Interviewer: The target is Ecdysone-induced gene 71Ea from Sophophora: MRLKTVLTIFFAISLTLVAGQDRDCDELARRCESCVRRLNNTIDRDLPLFNRECRQRTELSWRWRNVGRCELSKLNCLGWQSPMNCEDIAMRAGMERRRT

The starting design is a nanobody: QVQLQESGGGLVQAGGSLRLSCTTSGFTFIPFTMSWFRQAPGEEREFVGAIRVFDGRTDYADSVKGRFTISRDNAKNTFYLQMNSLKTEDTAVYYCAASNKFGFRMVKESYYDYWGQGTQVTVSS

Predicted structure:
Amino acid sequence: MRLKTVLTIFFAISLTLVAGQDRDCDELARRCESCVRRLNNTIDRDLPLFNRECRQRTELSWRWRNVGRCELSKLNCLGWQSPMNCEDIAMRAGMERRRT
Amino acid sequence: QVQLQESGGGLVQAGGSLRLSCTTSGFTFIPFTMSWFRQAPGEEREFVGAIRVFDGRTDYADSVKGRFTISRDNAKNTFYLQMNSLKTEDTAVYYCAASNKFGFRMVKESYYDYWGQGTQVTVSS
């Protein structure tokens, strides 16, 4: 492998590593989807109590969209150093803000 | 008003077991995260473990993994710390805590807004 080819591969690998934090959370979500499909537990997948609570807590500010386990795991991964409440989740999931 | 009350502390021989309870009241919301911390004399308060209330996922400090188990009674406002294979270095005041948040690792005291008064656990050799 020529030196120029090695350097090109090295730079591509480095760029992947620099952007890898967001990619790592996408990979977490994909692994979660695989595991959730195998377990086939709809309550654990759909989080009905969590979504009911967060819909109620945000009803004045957000049009709550239900969030599944794997999307929640991804949002948790992206929130790395910053714990999240229901309003934070609505914002990170791109839910619609209510007008007023 | 929000209250957390620990119970079940006491004196136990090394190698023994003890179960702590934390009873919660006065919350206007269901906490997302419940945790245990402990503080030995002259040391800072340290994370022991946490449970995410809505899905039951647990996280533990390395020093207690495999020996301690956090659980919650779905029918009561109570969560537990089962401590097995106790060591003298587990001697501390144990605190329960609650948060309306969850996140990657809920290991910092500042993540928790509600605290109990603590219960003493003493492990004798």

How does it sit?

Designer: Numbering sequentially along each chain, the binder's Phe32 in CDR1 and Phe54 in CDR2 cover a helical patch around target Phe50. In CDR3, Lys101 lies along the target's Pro83 to Asn85 loop, and Phe102 forms a backbone-to-backbone hydrogen bond with target Met84. These structures and all the binding effects, however plausible, are computed rather than measured.

Interviewer: Each design makes replacements in the parent sequence, the best binder so far. Any binding penalty from Arg57Lys?

Designer: None predicted, and no bonus either. Neither side chain at binder position 57 steadily touches the target here.

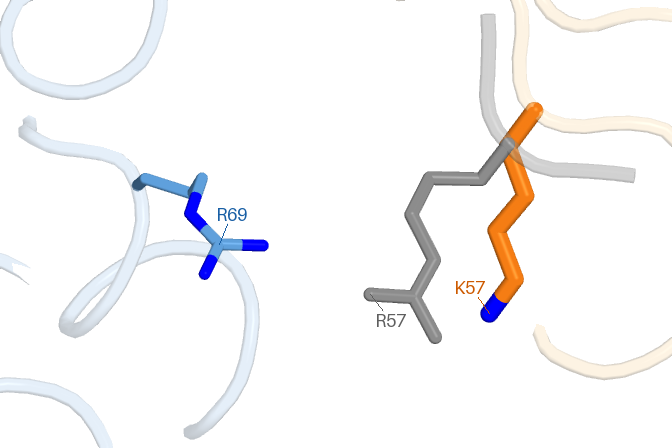
Binder Arg57Lys, with the old side chain gray, the new one orange and target Arg69 blue. These views use one predicted model apiece and draw its polar contacts as dashes; the text follows the consensus of the predictions, so the two can differ.

Interviewer: Do Phe29Tyr, Phe32Leu and Asp55Glu together improve recognition?

Designer: No, predicted recognition worsens. Originally, Phe29 touches target Arg57, Phe32 nestles against target Phe50, Cys54, Asn85 and Cys86, and Asp55 pairs with target Arg69. The new design cannot be placed reliably, and no single replacement can be blamed.

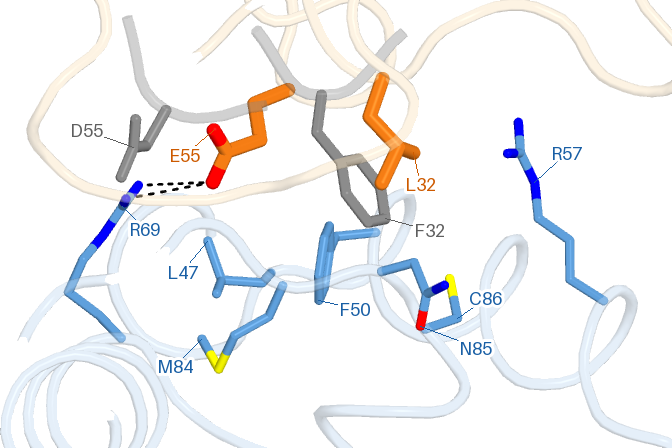
Phe32Leu and Asp55Glu, with target Phe50, Arg69 and Cys86.

Interviewer: Is binding gained or reduced with Phe54Leu, Asp55Glu and Phe104Leu?

Designer: Neither; it's predicted to be about unchanged. Leu54 still covers target Leu49, Phe50 and Glu53, suggesting a ring is unnecessary, and Glu55 keeps the salt bridge. Leu104 rests against target Asn76 but loses the backbone hydrogen bond to it and the contact with target Trp80.

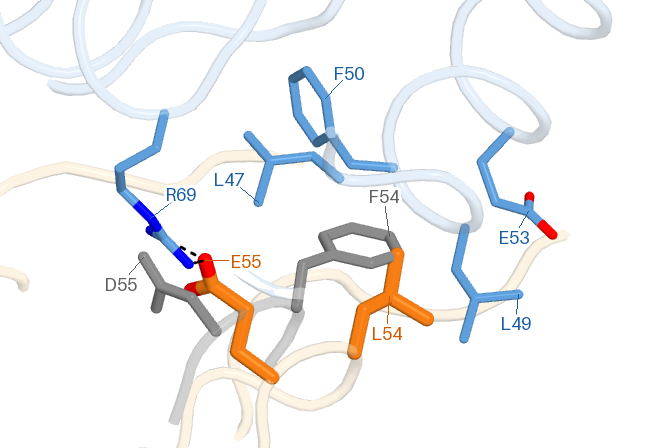
Phe54Leu and Asp55Glu, with target Leu49, Phe50, Glu53 and Arg69.

Interviewer: Any penalty from Arg52Leu?

Designer: No expected penalty or bonus. It removes a positive charge near target Arg69, but the leucine finds no lasting contact.

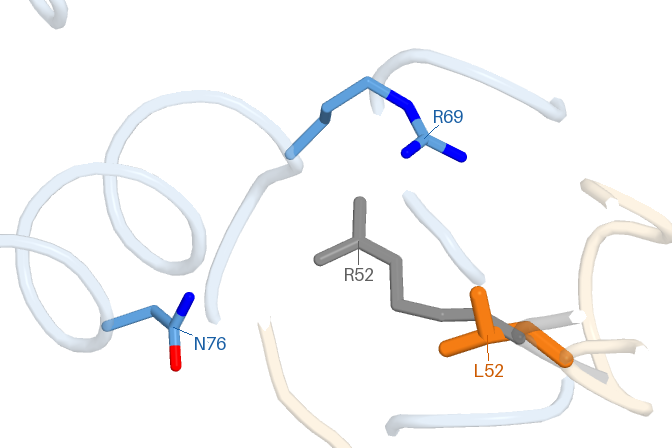
Arg52Leu, with target Arg69 and Asn76.

Interviewer: Does Gly103His confer improved recognition?

Designer: No; modelled recognition is essentially unaffected. Where glycine only grazes the target, histidine meets its Asn76 and Gln81 to Pro83, hydrogen bonding to the Gln81 backbone. Binder Met106 leaves target Pro83, perhaps offsetting that.

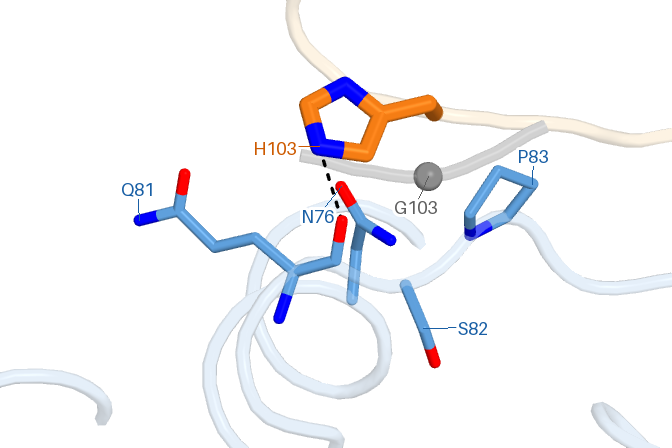
Gly103His, with target Asn76, Gln81, Ser82 and Pro83.

Interviewer: Is binding gained or reduced with Gly103Asp?

Designer: Neither, by prediction. Aspartate hydrogen bonds to target Asn76 and touches target Pro83, which binder Met106 again leaves.

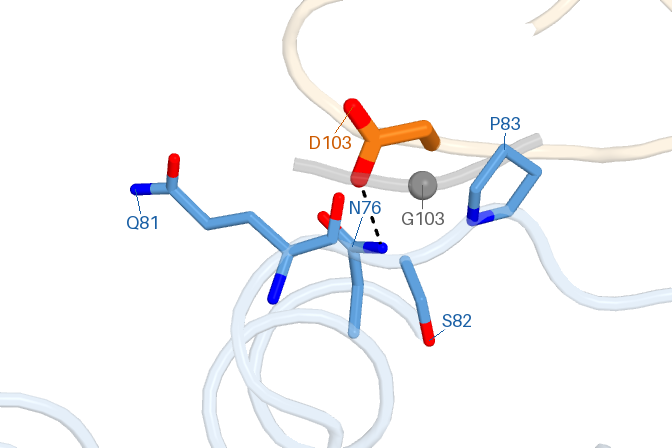
Gly103Asp, with target Asn76 and Pro83.

Interviewer: Any penalty from Asn100Phe?

Designer: Yes, a large predicted penalty. Asparagine just brushes target Arg57, Met84 and Asn85, and with phenylalanine the binder's placement becomes uncertain. There may be no room for a ring.

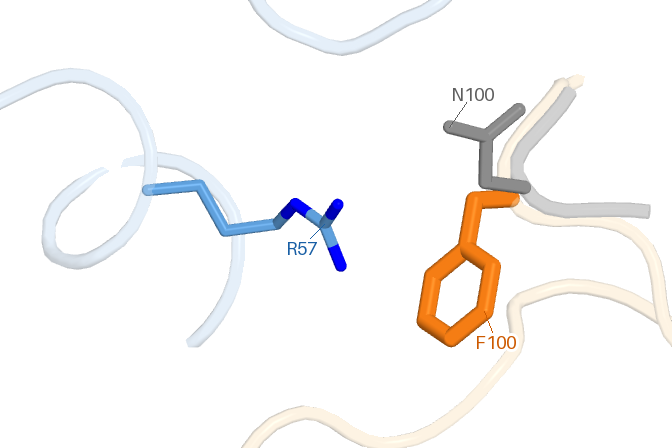
Asn100Phe, with target Arg57.

Interviewer: Does Phe102Trp improve recognition?

Designer: Yes, predicted recognition improves greatly, and this becomes the parent sequence. Tryptophan keeps the backbone bond and the contacts with target Leu72, Asn76 and Met84, while trading target Ile89 for Phe50 and Ser73. Its larger ring probably fills this mostly hydrophobic site better.

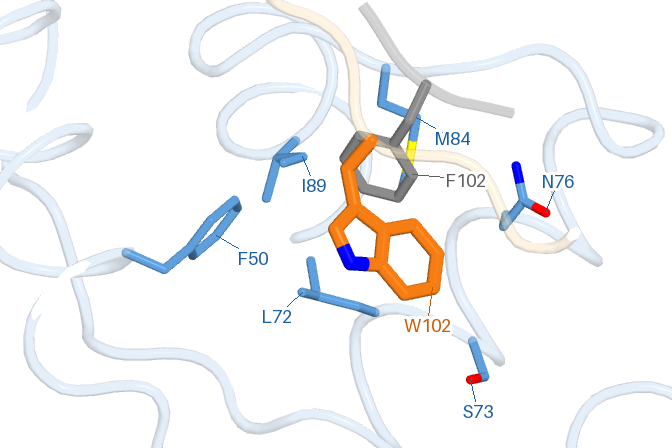
Phe102Trp, with target Phe50, Leu72, Ser73 and Met84.

Interviewer: Is binding gained or reduced with Arg52Gly, Lys101Tyr and Trp102Phe?

Designer: Reduced, in the predictions. Gly52 has no stable contact, Tyr101 adds a hydrogen bond to target Asn85, and the binder shifts. Phe102 no longer reaches target Phe50 or Ser73, a plausible cause, though the other replacements may contribute.

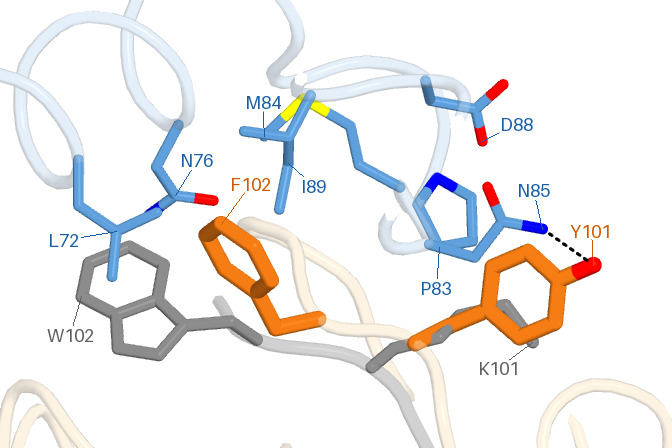
Trp102Phe and Lys101Tyr, with target Leu72, Met84 and Asn85.

Interviewer: Any penalty from Phe29Arg?

Designer: Yes, a computed penalty. Arginine gains a salt bridge to target Glu53 and a hydrogen bond to target Gln56. But it puts positive charge beside target Arg57, where the ring lay, which may outweigh both in this design.

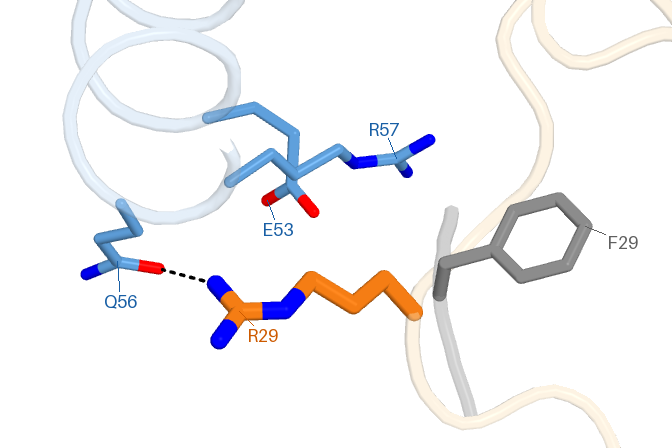
Phe29Arg, with target Glu53, Gln56 and Arg57.

Interviewer: Does Phe104Gln improve recognition?

Designer: Yes, modelled recognition improves, and Gln104 joins the parent sequence. The backbone hydrogen bond to target Asn76 stays, and glutamine adds one to target Ser73. An amide may suit these polar neighbours better than a ring does.

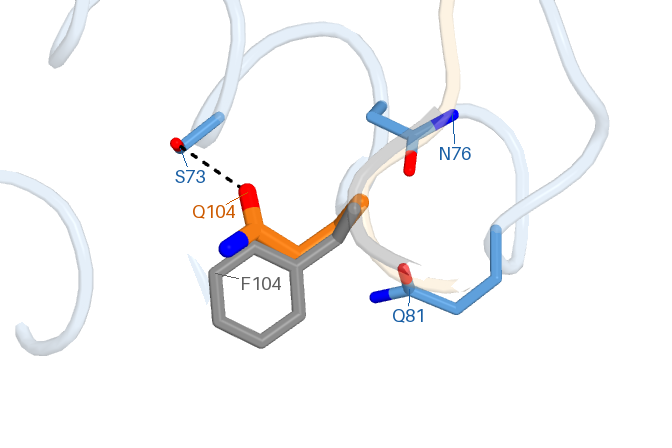
Phe104Gln, with target Ser73, Asn76 and Gln81.

Interviewer: Is binding gained or reduced with Phe29Asn, Lys101Val and Trp102Leu?

Designer: Predicted binding is greatly reduced. Asn29 and Val101 keep their predecessors' contacts, but Leu102 retains only the backbone bond, and binder Gln104 loses both hydrogen bonds. I suspect the missing tryptophan ring, though this design doesn't isolate it.

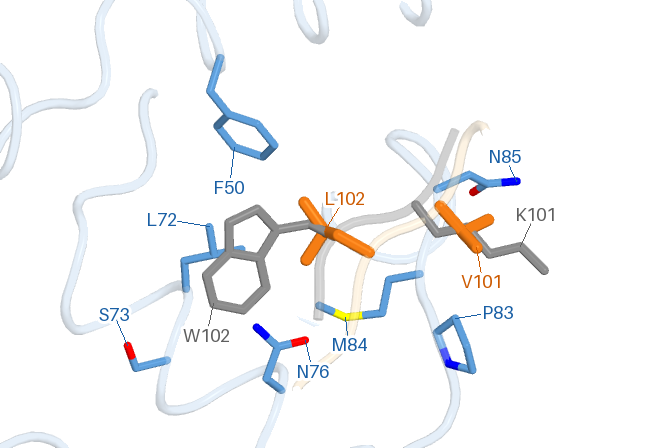
Trp102Leu and Lys101Val, with target Phe50, Leu72, Pro83 and Met84.

Interviewer: Any penalty from Arg57Ser, Lys101Tyr and Gln104Phe?

Designer: Yes, a large one is expected. Ser57 loses touch with target Arg69, while Tyr101 stays along the target loop. Phe104 leans on target Ser73 and Asn76 without either hydrogen bond, and binder Trp102 slips off target Phe50. Several of these losses could matter.

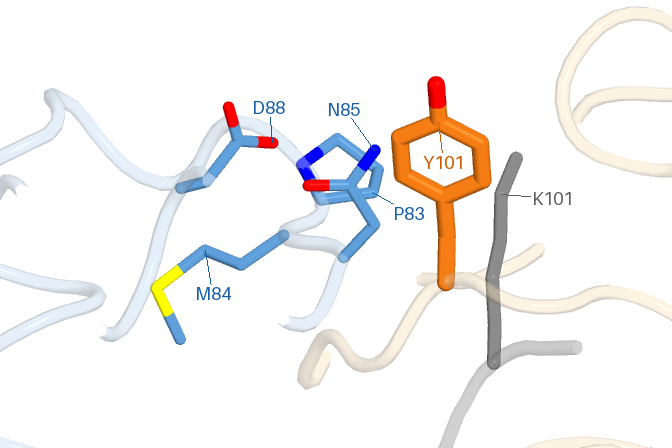
Lys101Tyr, with target Pro83, Met84 and Asn85.

Interviewer: Do Phe29Arg, Ile30Pro and Gln104Leu improve recognition?

Designer: Yes, predicted recognition improves, and all three enter the parent sequence. Arg29 again bonds with target Glu53 and Gln56. Pro30 keeps the backbone hydrogen bond to target Arg57 and may stiffen CDR1. Leu104 keeps the one to target Asn76 but gives up target Ser73. Since Phe29Arg alone fares worse with similar contacts, the source of the gain is unclear.

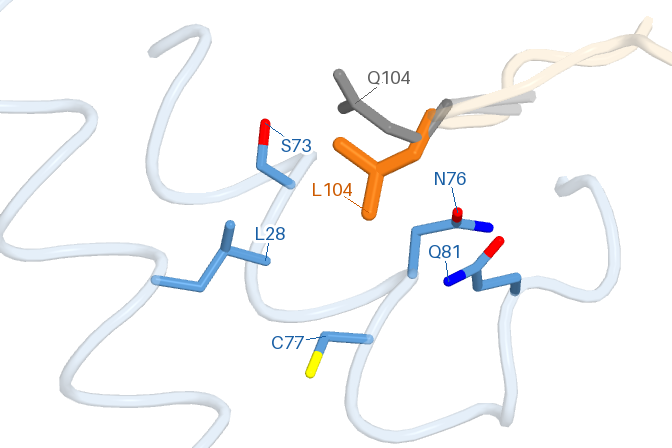
Gln104Leu, with target Leu28, Ser73 and Asn76.

Interviewer: Is binding gained or reduced with Phe54Tyr?

Designer: Neither; computed binding stays about level, so phenylalanine remains. Tyrosine covers the same target residues, Leu49, Phe50 and Glu53, and its hydroxyl adds no hydrogen bond.

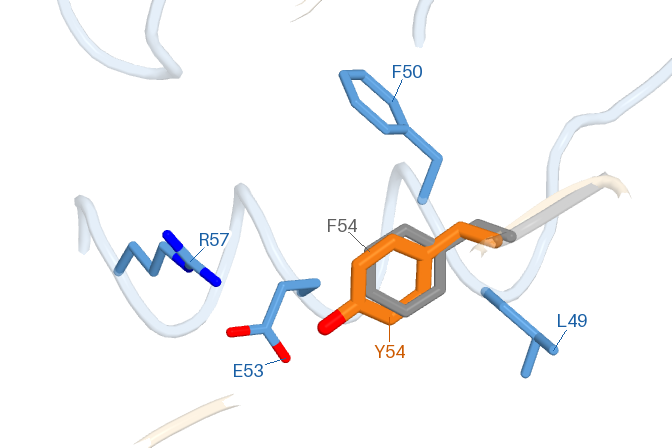
Phe54Tyr, with target Leu49, Phe50 and Glu53.

Interviewer: Any penalty from Arg29Lys?

Designer: None predicted, and no bonus, so arginine stays. Lysine still touches target Arg57 but drops the bonds to target Glu53 and Gln56, suggesting they contribute little.

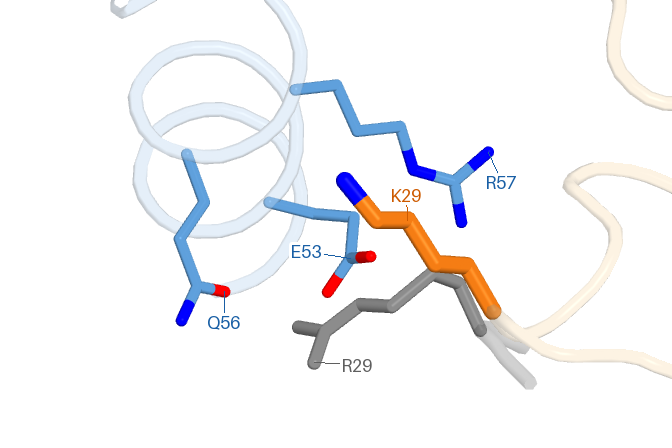
Arg29Lys, with target Glu53, Gln56 and Arg57.

Interviewer: Does Leu104Phe improve recognition?

Designer: No, predicted recognition worsens sharply. The ring presses against target Ser73 and Asn76, the backbone hydrogen bond disappears, and binder Lys101 and Met106 lose contacts with the target loop. Its bulk may displace CDR3 here, although Phe104 holds that bond in earlier designs, so context seems to matter.

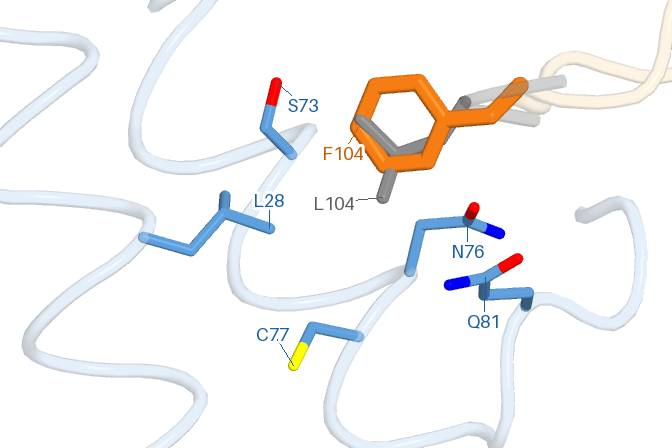
Leu104Phe, with target Leu28, Ser73 and Asn76.

Interviewer: Which design is best overall?

Designer: The one carrying Phe29Arg, Ile30Pro, Phe102Trp and Phe104Leu, which has a confidently modelled interface and is predicted to bind far better than the start: QVQLQESGGGLVQAGGSLRLSCTTSGFTRPPFTMSWFRQAPGEEREFVGAIRVFDGRTDYADSVKGRFTISRDNAKNTFYLQMNSLKTEDTAVYYCAASNKWGLRMVKESYYDYWGQGTQVTVSS

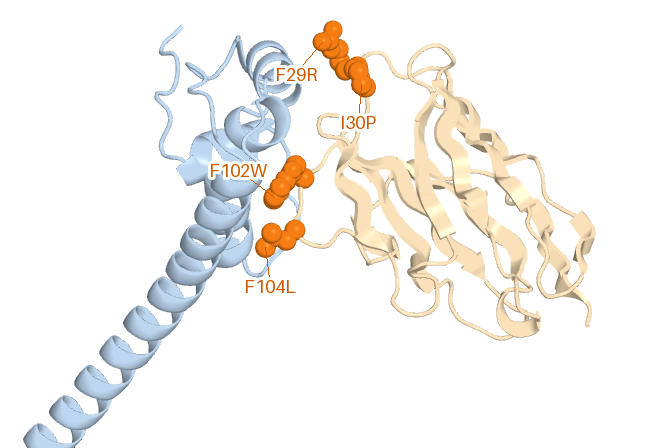
The final complex, with the target pale blue, the binder pale orange and side chains that differ from the start as orange spheres.

Interviewer: What does this target want from a binder?

Designer: Above all, the predictions favor tryptophan at binder position 102, reaching target Phe50 and Leu72 while its backbone bonds to target Met84. Binder Phe32 and Phe54 complete the hydrophobic cover, with tyrosine or, in combination, leucine tolerated at 54. Binder Lys101, Met106 and Tyr111 hold the loop around target Pro83.

At binder position 104, they favor glutamine or leucine, with the backbone bonded to target Asn76. Arginine or lysine at 29 is supported only alongside Pro30 and Leu104. Extra contacts from 103 bring no clear benefit. The predictions argue against shrinking Trp102, placing phenylalanine at 100, or restoring it at 104.